Minibinder design against a Cyanobium WD40 repeat protein

The target is a WD40 repeat domain-containing protein from an unclassified Cyanobium.

Target sequence: MALWQPDAAPGAQPLRAPTGSVGLVLAYAPFGDLLASGQMDRSLLLWPEAGQGRPWQFSGFPAKVRALAWSDQPGRLAPALAVASGDTVVLWQQRDRGERGWTPEPLLWHQRKVHDLAFAPGRPLLASASADGTVALWDSRGRLLQPLEGEGQGFQALAWRPDGLHLAAGGDQGRWWLWPVAVPGRERERRSGGAGFG

Starting binder sequence: SKYTVEDLKNEKVLDKMMKDFRDDFDKNKDKMNEEDVKGYVRELREYLAMILKLPPKLKKKGEAWFMEMSAKLRKVMRGNIEKKMDEN

This is the structural model for those sequences.
């Protein structure tokens, strides 16, 4: 892994950190100075200090780690991190400082490879897209809120609108789905007045 | 699946299905590996698809059962993941 400093002089060399395996996906946390890397060797690496610290390694995933997503919502310490490996999705939450402070929450639904993960902007709401023909929505406690069906097609990709109210998914036959997703205030209004949807 | 949607419209049959699943889970919960958990999740998915087609009272009962069993399966899987973390 190589890190470039944005105000470095022209021709300056990047900071380099050996990873020991091929990095398949990289994502900076939106805060907390953490960099996550999904690895070909079936591990997840987390670097504190924006990649300058010693990495924390989480191993034992059933397959290559190809998809990551950071929540933009505050966690107890770091934001939550969703990780996909094969058909396995785990939500990682830092409950205490350091490497040992991370706890896993398995998200149990998918029966085939998960191709993409995305948190709704401004919400602790995760979507997962799978070759099993579903997009699944999850809360911060790992509960399945809703499976969304693709009419016999697998899903490859996800995108949330910046408002966190609409989710798009791309199918493996070139079709697109667009879903409106309920907001927490709508859930409250639905409960109090029955006007909410979804 | 052992049952059809029409079978599960009979409340006694639905109750038996839910009880049998729960009893089998309870018998095996201390011995499950990841593939066992995935097998139970596959069955839960099949039953949920049927449950969503049931009349409102039975649908509500089946949904509560699905949430109960999902939570129990997550607990088993979380334990397995934490065990692997301790071994490394």
């Amino acid at each position: 892994m190589a890190l470039w400093q944005p105000d470095a002089a022209p021709g300056a060399q990047p900071l380099r950190a050996p990873t020991g395996s091929v990095g398949l996906v990289l994502a900076y946390a939106p805060f907390g100075d953490l960099l996550a890397s999904g690895q070909m060797d079936r591990s997840l690496l987390l670097w504190p200090e924006a990649g300058q610290g010693r990495p924390w390694q989480f191993s034992g995933f059933p397959a290559k780690v190809r998809a990551l997503a950071w929540s933009d919502q505050p966690g107890r310490l770091a934001p939550a991190l969703a990780v996909a490996s094969g058909d396995t999705v785990v939500l990682w939450q830092q409950r205490d400082r350091g490497e040992r402070g991370w706890t896993p929450e398995p998200l149990l639904w998918h029966q085939r490879k998960v191709h993409d993960l995305a948190f709704a902007p401004g919400r602790p709401l995760l979507a997962s897209a799978s070759a099993d023909g579903t997009v699944a929505l999850w809360d911060s406690r790992g509960r399945l809120l809703q499976p969304l069906e693709g009419e016999g097609q697998g899903f490859q990709a996800l995108a949330w609108r910046p408002d966190g109210l609409h989710l798009a998914a791309g199918g493996d036959q070139g079709r697109w789905w667009l879903w409106p997703v309920a907001v927490p205030g709508r859930e409250r209004e639905r409960r109090s007045g029955g006007a909410g949807f979804g | 699946s052992k049952y059809t949607v029409e079978d599960l419209k009979n409340e006694k049959v639905l109750d038996k299905m839910m009880k049998d699943f729960r009893d089998d889970f309870d018998k095996n919960k201390d011995k499950m590996n990841e593939e066992d958990v995935k097998g139970y999740v596959r069955e839960l998915r099949e039953y949920l698809a049927m449950i969503l087609k049931l009349p409102p009272k039975l649908k509500k009962k089946g949904e509560a059962w699905f949430m109960e069993m999902s939570a129990k399966l997550r607990k088993v899987m979380r334990g397995n993941i934490e065990k692997k973390m301790d071994e490394n």

All structures and binding outcomes described here are computed predictions, not experimental measurements.

The first trial adds Lys59Arg and Leu73Glu to helix 4 of the starting binder, which should make binding tighter. Position 59 has no stable contact with the target as lysine or arginine, and position 73 only grazes the target's Leu108 as leucine or glutamate. The contacts do not explain the gain. Both substitutions are carried forward into the parent, the best design so far, on which each trial builds.

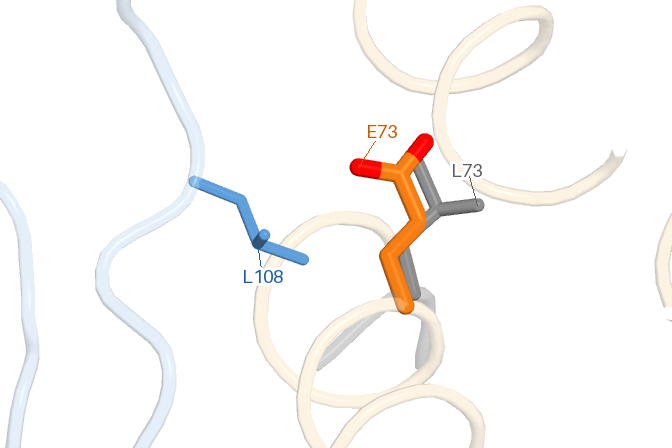
Leu73Glu near the target's Leu108, with the old side chain in gray, the new one in orange and the target in blue. The close-ups each come from a single predicted structure, whose polar contacts are dashed; the text follows the consensus of the predictions, so the two can differ.

When Arg45Ile is introduced into helix 3 of the parent, predicted binding is greatly weakened. Arg45 forms a salt bridge with the target's Asp132, hydrogen-bonds to the backbone of Trp109 and lies against Trp109 and Gln111. Isoleucine is short, branched and unable to make those polar bonds, and the variant has no reliable bound position. Both its shape and its lack of charge may contribute.

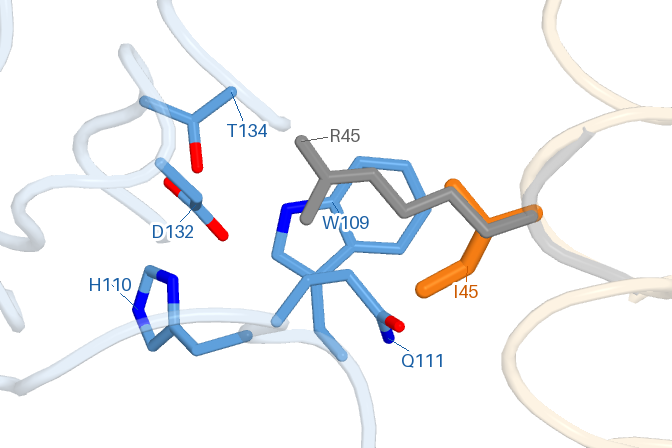
Arg45Ile overlaid on the parent's pose, with target residues Trp109, Gln111 and Asp132.

Under Arg74Phe, in helix 4, the interface is expected to become much weaker. Arg74 pairs with the target's Glu105 while resting against Pro106, Leu108, Gly142 and Arg143. The variant cannot be placed on the target with confidence, which suggests that a neutral ring is a poor substitute for a long, flexible side chain with a positive tip.

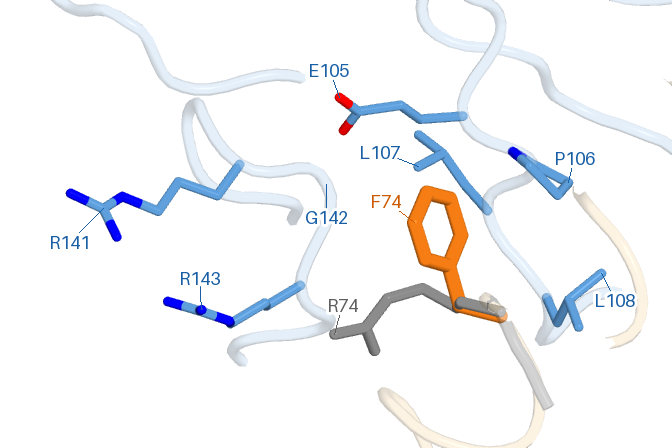
Arg74Phe among target residues Glu105, Pro106, Leu108, Gly142 and Arg143.

Of the parent and the Ile81Ser variant, the better predicted binder is the parent, by a wide margin. Ile81, on helix 4, sits against the target's Pro104 and Pro106, and with serine no dependable complex emerges. Proline rings offer a nonpolar surface, which a small, polar side chain probably covers poorly.

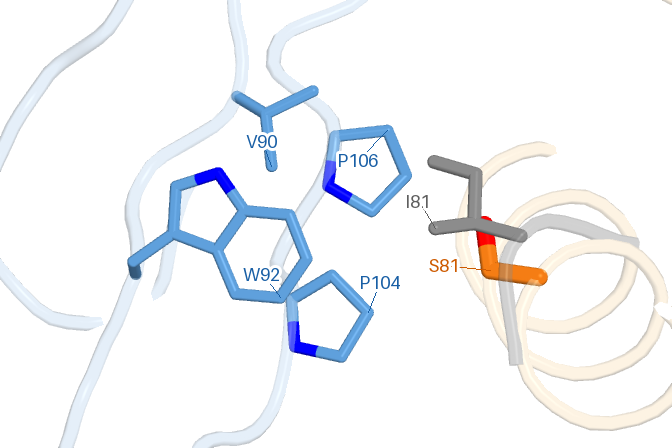
Ile81Ser overlaid on the parent's pose, with target residues Val90, Trp92, Pro104 and Pro106.

With Met77Val, also in helix 4, the binder is predicted to fall far short of the parent. Valine touches the target's Pro106 and Leu108 just as methionine does, but other contacts disappear: the binder's Phe66, Arg74 and Ile81 part from the target's Leu144, Arg143 and Pro106, respectively. A shorter side chain that branches near the backbone may change how the whole helix sits.

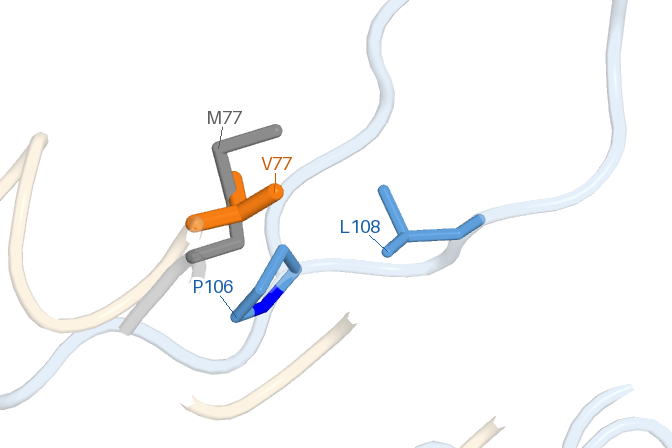
Met77Val beside the target's Pro106 and Leu108.

Adding Phe66Val and Met67Gly to helix 4 should make binding much weaker. In the parent, Phe66 lies against the target's Trp109 and Leu144, and Met67 against its Arg143. Val66 instead meets the target's Phe197, and Gly67 only skims Gly196 to Gly198. The binder's Arg74 also loses its packing against the target's Gly142 and Arg143. Lost bulk and glycine's tendency to loosen a helix are both plausible causes, which this trial cannot separate.

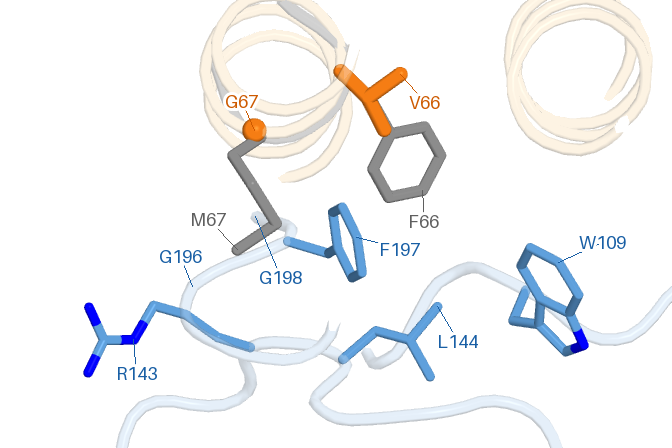
Phe66Val and Met67Gly with target residues Trp109, Arg143, Leu144 and Phe197.

When Glu73Asp and Ile81Phe are introduced together, modelled binding drops sharply. Position 73 still only brushes the target's Leu108. Phe81 keeps the target's Pro104 and reaches Gly60, Phe61 and Trp92, but gives up Pro106, as does the binder's Arg74. The ring may be too large to sit where isoleucine does, although the aspartate could share the blame. Touching more of the target does not ensure a better fit.

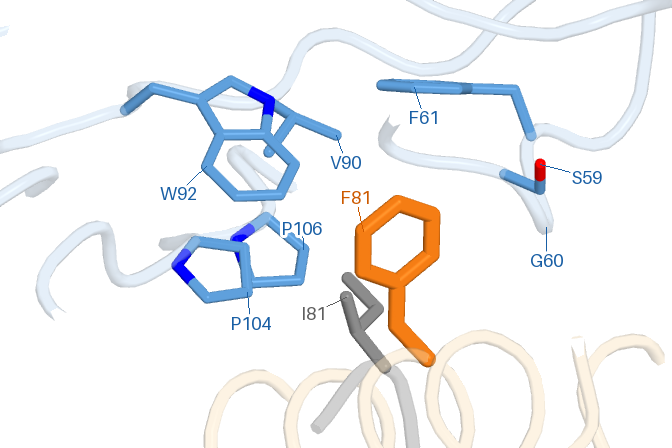
Ile81Phe among target residues Gly60, Phe61, Trp92, Pro104 and Pro106.

Under Glu73Tyr and Arg74His, the predicted interface becomes far weaker. Glu73 is marginal to the parent's interface, whereas Arg74 provides a salt bridge to the target's Glu105 and broad packing around it. The variant finds no convincing bound arrangement. Histidine is shorter than arginine and mostly uncharged, so it is the likelier cause, in keeping with Arg74Phe.

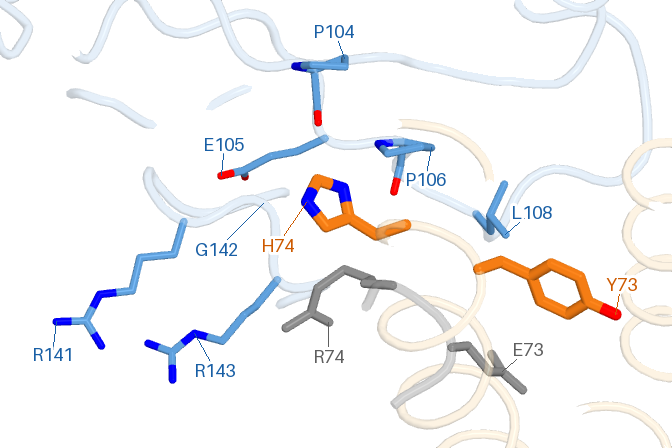
Glu73Tyr and Arg74His with target residues Glu105, Pro106, Leu108 and Arg143.

Between the parent and a variant carrying Arg42Ser and Arg45Ile, the predictions strongly favor the parent. These helix 3 substitutions remove the arginine that leans on the target's Gln111 and the one that pairs with its Asp132, and the variant's placement is uncertain. Arg45Ile does comparable harm alone, so little can be learned about serine at position 42.

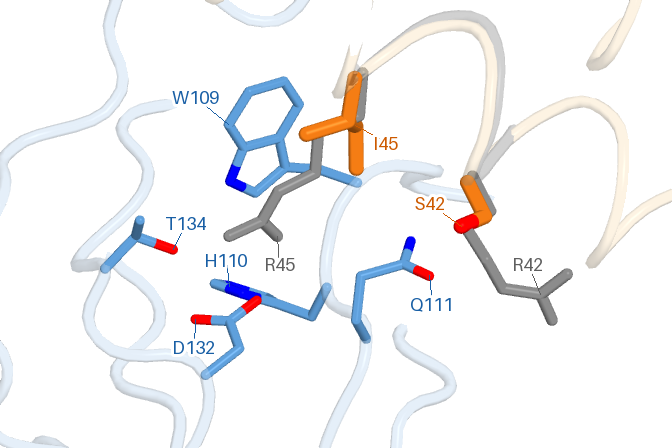
Arg42Ser and Arg45Ile overlaid on the parent's pose, with target residues Trp109, Gln111 and Asp132.

With Met67Gln, the binder is predicted to outperform the parent. Methionine at this helix 4 position rests against the target's Arg143, whereas glutamine hydrogen-bonds to the backbone of neighboring Leu144. Glutamine has a similar reach but ends in an amide, which probably suits the exposed backbone of this loop better. The variant becomes the new parent.

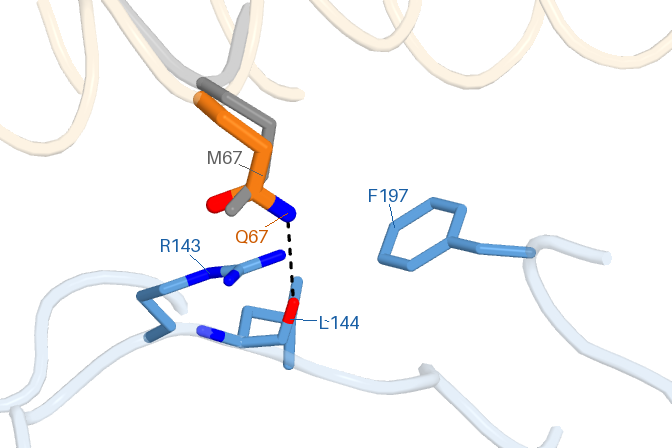
Met67Gln near target residues Arg143, Leu144 and Phe197.

Adding Arg42His in helix 3 and Arg78Leu in helix 4 should make binding weaker. His42 stays against the target's Gln111 and gains a hydrogen bond to it. Leu78 retains contact with the target's Pro104 and Pro106 but cannot keep arginine's salt bridge to Glu105. The binder's Ile81, Glu82 and Met85 all lose the target's Pro104, while the binder's Asn88 picks up the target's Ser59. The lost charge pair and packing seem to outweigh the gains, though neither substitution is tested alone.

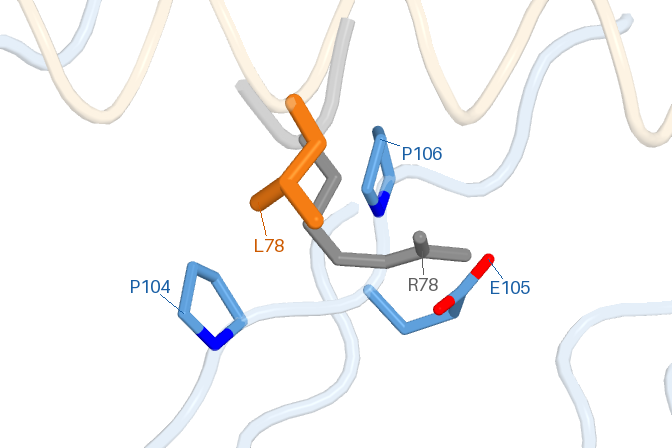
Arg78Leu beside target residues Pro104, Glu105 and Pro106.

When Lys38Leu and Arg45Lys are introduced into helix 3, computed binding is severely weakened. Lys38 makes a salt bridge with the target's Asp87 and a hydrogen bond to Thr88, while leucine makes no lasting contact. Lys45 keeps its hold on the target's Trp109, including the backbone hydrogen bond, but loses Gln111 and Asp132. Positive charge alone thus does not preserve the Asp132 pairing here, and either lost salt bridge could account for the decline.

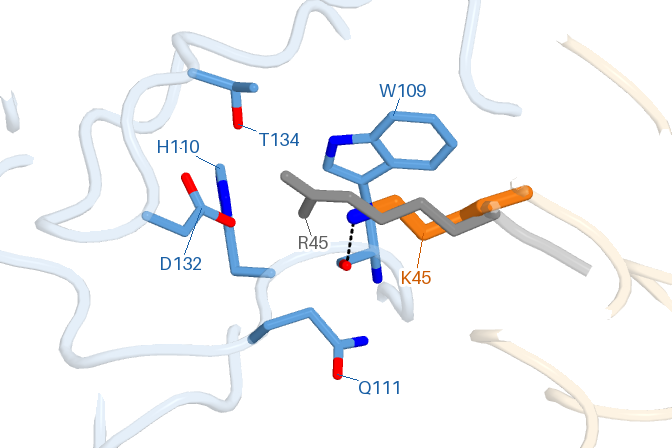
Arg45Lys with target residues Trp109, Gln111 and Asp132.

Under Phe66Gln, the interface is expected to weaken. The phenyl ring lies against the target's Trp109 and Leu144, whereas glutamine finds no consistent partner. The binder's Arg74 also loses a hydrogen bond to the backbone of the target's Gly142. The amide that helps at position 67 appears unsuited to the hydrophobic patch facing position 66.

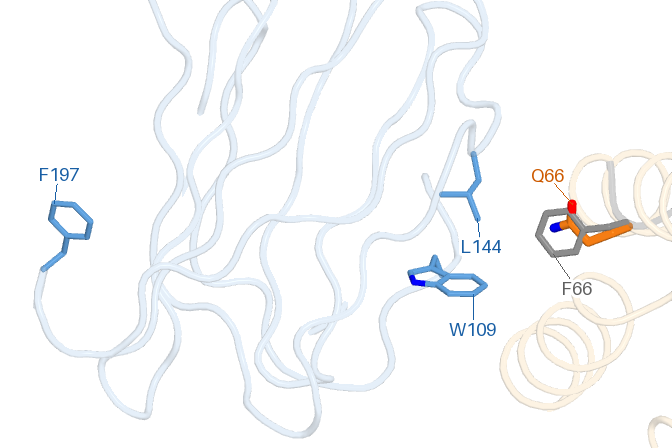
Phe66Gln near target residues Trp109, Leu144 and Phe197.

Of the parent and a variant with Val37Ile and Met77Trp, the parent is by far the better predicted binder. Position 37, on helix 3, only grazes the target's Leu108 in either form. Trp77 keeps the target's Pro106 and Leu108 and extends to Thr88 and Val90, but the binder's Ile81 loses Pro106, as it does with Met77Val. The bulky indole may disturb neighboring packing, though its effect is not isolated.

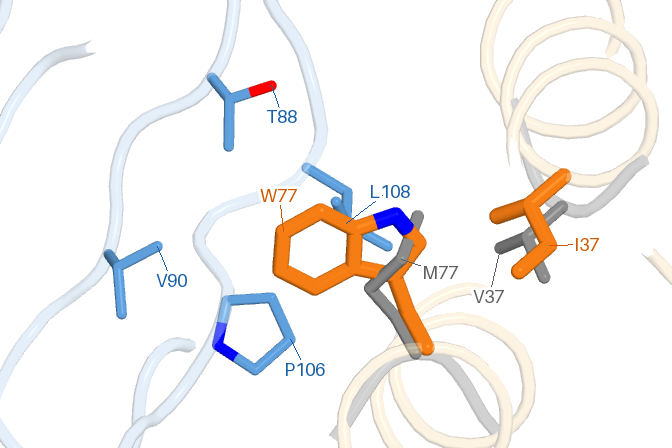
Val37Ile and Met77Trp with target residues Thr88, Val90, Pro106 and Leu108.

With Ala49Leu in helix 3 and Asn80His in helix 4, the binder is expected to outperform the parent. Ala49 has no regular contact with the target, but leucine reaches its Trp109 and Glu149, and the binder's Leu52 now meets the target's Pro147. Position 80 stays out of the interface either way. Wider nonpolar packing around Trp109 is a plausible explanation, but the gain belongs to the pair, and both substitutions pass into the new parent.

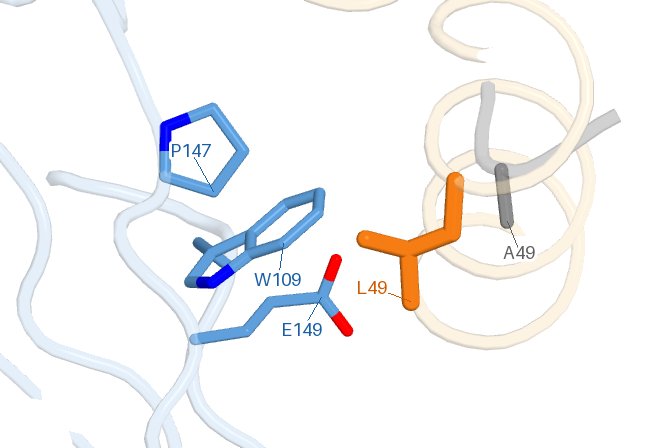
Ala49Leu beside target residues Trp109, Pro147 and Glu149.

Adding Val41Trp in helix 3 and Glu82Phe in helix 4 should make binding much weaker. Val41 touches the target's Leu108, while tryptophan spreads over Leu108, Trp109 and His110 and hydrogen-bonds to that loop's backbone. However, the binder's Arg45 loses its packing and backbone hydrogen bond with the target's Asp132, and the binder's Leu49 parts from the target's Glu149. Phe82 also lacks glutamate's contact with the target's Pro104. Crowding by the indole, the loss at position 82, or both may be responsible.

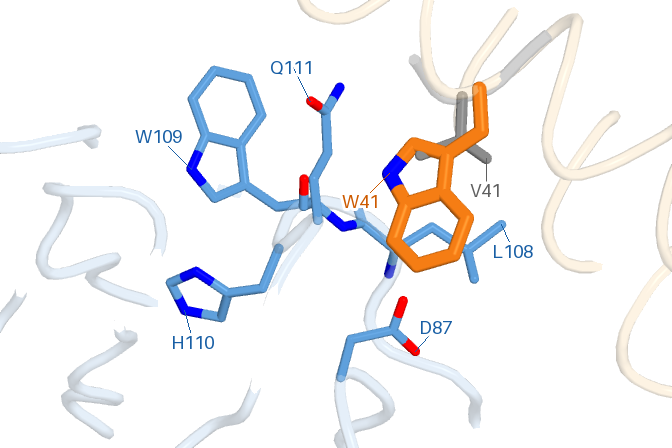
Val41Trp with target residues Leu108, Trp109 and His110.

When Arg42Tyr and Arg74Trp are introduced, predicted binding falls steeply. Tyr42 stays against the target's Gln111 and adds a hydrogen bond to Asp87. Trp74 covers the same target residues as arginine and bonds to the backbone of Pro106, but loses the Glu105 salt bridge and the Gly142 backbone bond. Together with the other substitutions at position 74, this suggests that packing cannot replace arginine's polar interactions, although tyrosine may also play a part.

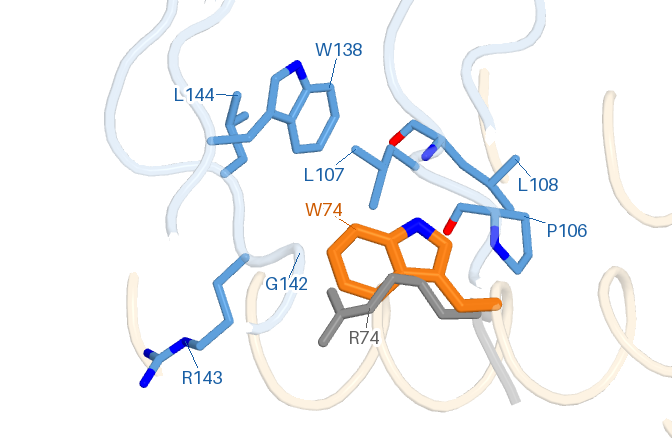
Arg74Trp among target residues Pro106, Leu108, Gly142 and Arg143.

Under Arg45Ala and Met77Gln, the modelled interface becomes weaker. Ala45 still touches the target's Trp109 but loses Gln111 and Asp132, while Gln77 keeps methionine's contacts with the target's Pro106 and Leu108. The lost arginine is the more visible cause. The setback is smaller than in earlier trials at either position, perhaps because neither new side chain is bulky or branched near the backbone, but differing parents and partner substitutions make that comparison uncertain.

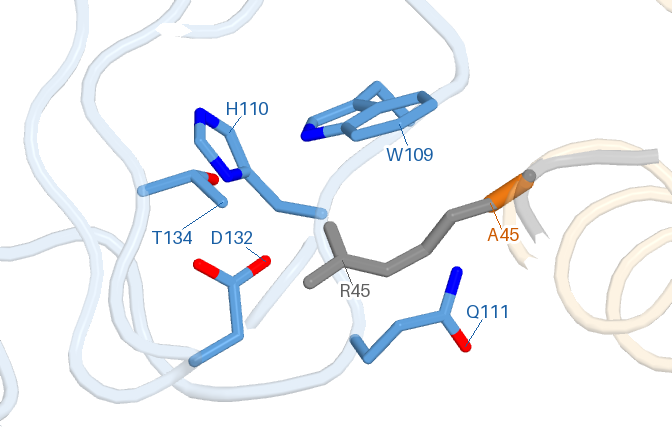
Arg45Ala with target residues Trp109, Gln111 and Asp132.

The best design overall carries Ala49Leu, Lys59Arg, Met67Gln, Leu73Glu and Asn80His. It is predicted to bind far better than the starting design, and its interface is modelled with confidence.

Final binder sequence: SKYTVEDLKNEKVLDKMMKDFRDDFDKNKDKMNEEDVKGYVRELREYLLMILKLPPKLRKKGEAWFQEMSAKERKVMRGHIEKKMDEN

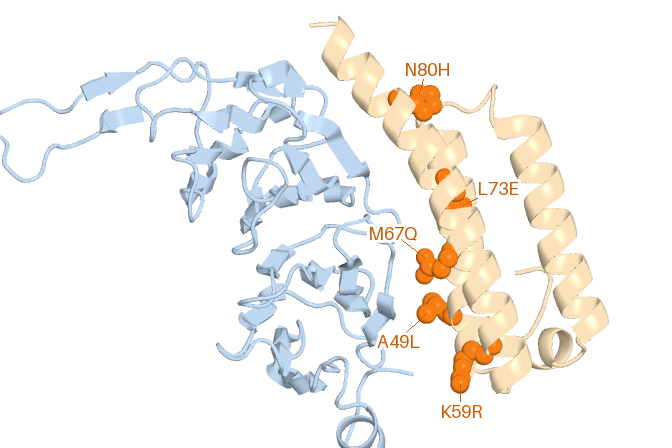
The whole final complex, with the target in pale blue, the binder in pale orange and the side chains that differ from the start as orange spheres.

The predictions favor a binder whose helices 3 and 4 cover the target's nonpolar Pro104, Pro106, Leu108 and Trp109 while pairing with the acidic residues nearby. Arginine is preferred at binder position 45, facing the target's Asp132, and at 74, facing its Glu105. The binder's Lys38 and Arg78 add salt bridges to the target's Asp87 and Glu105, respectively, though the evidence for them comes only from paired substitutions.

For packing, the predictions favor the binder's Phe66 against the target's Trp109 and Leu144, a flexible Met77 against Pro106 and Leu108, and Ile81 across Pro104 and Pro106. Paired trials also support a small valine at binder position 41 and leucine at 49. At position 67, glutamine is preferred to methionine, apparently because its amide can bond to the target's backbone.

The changes to avoid are removing the salt bridges, making binder positions 66 or 81 polar, and shortening 77 to valine. Large aromatic side chains at 41, 77 and 81 also look unfavorable: each gains contacts of its own, but in a variant that loses established ones elsewhere and is predicted to bind much more weakly.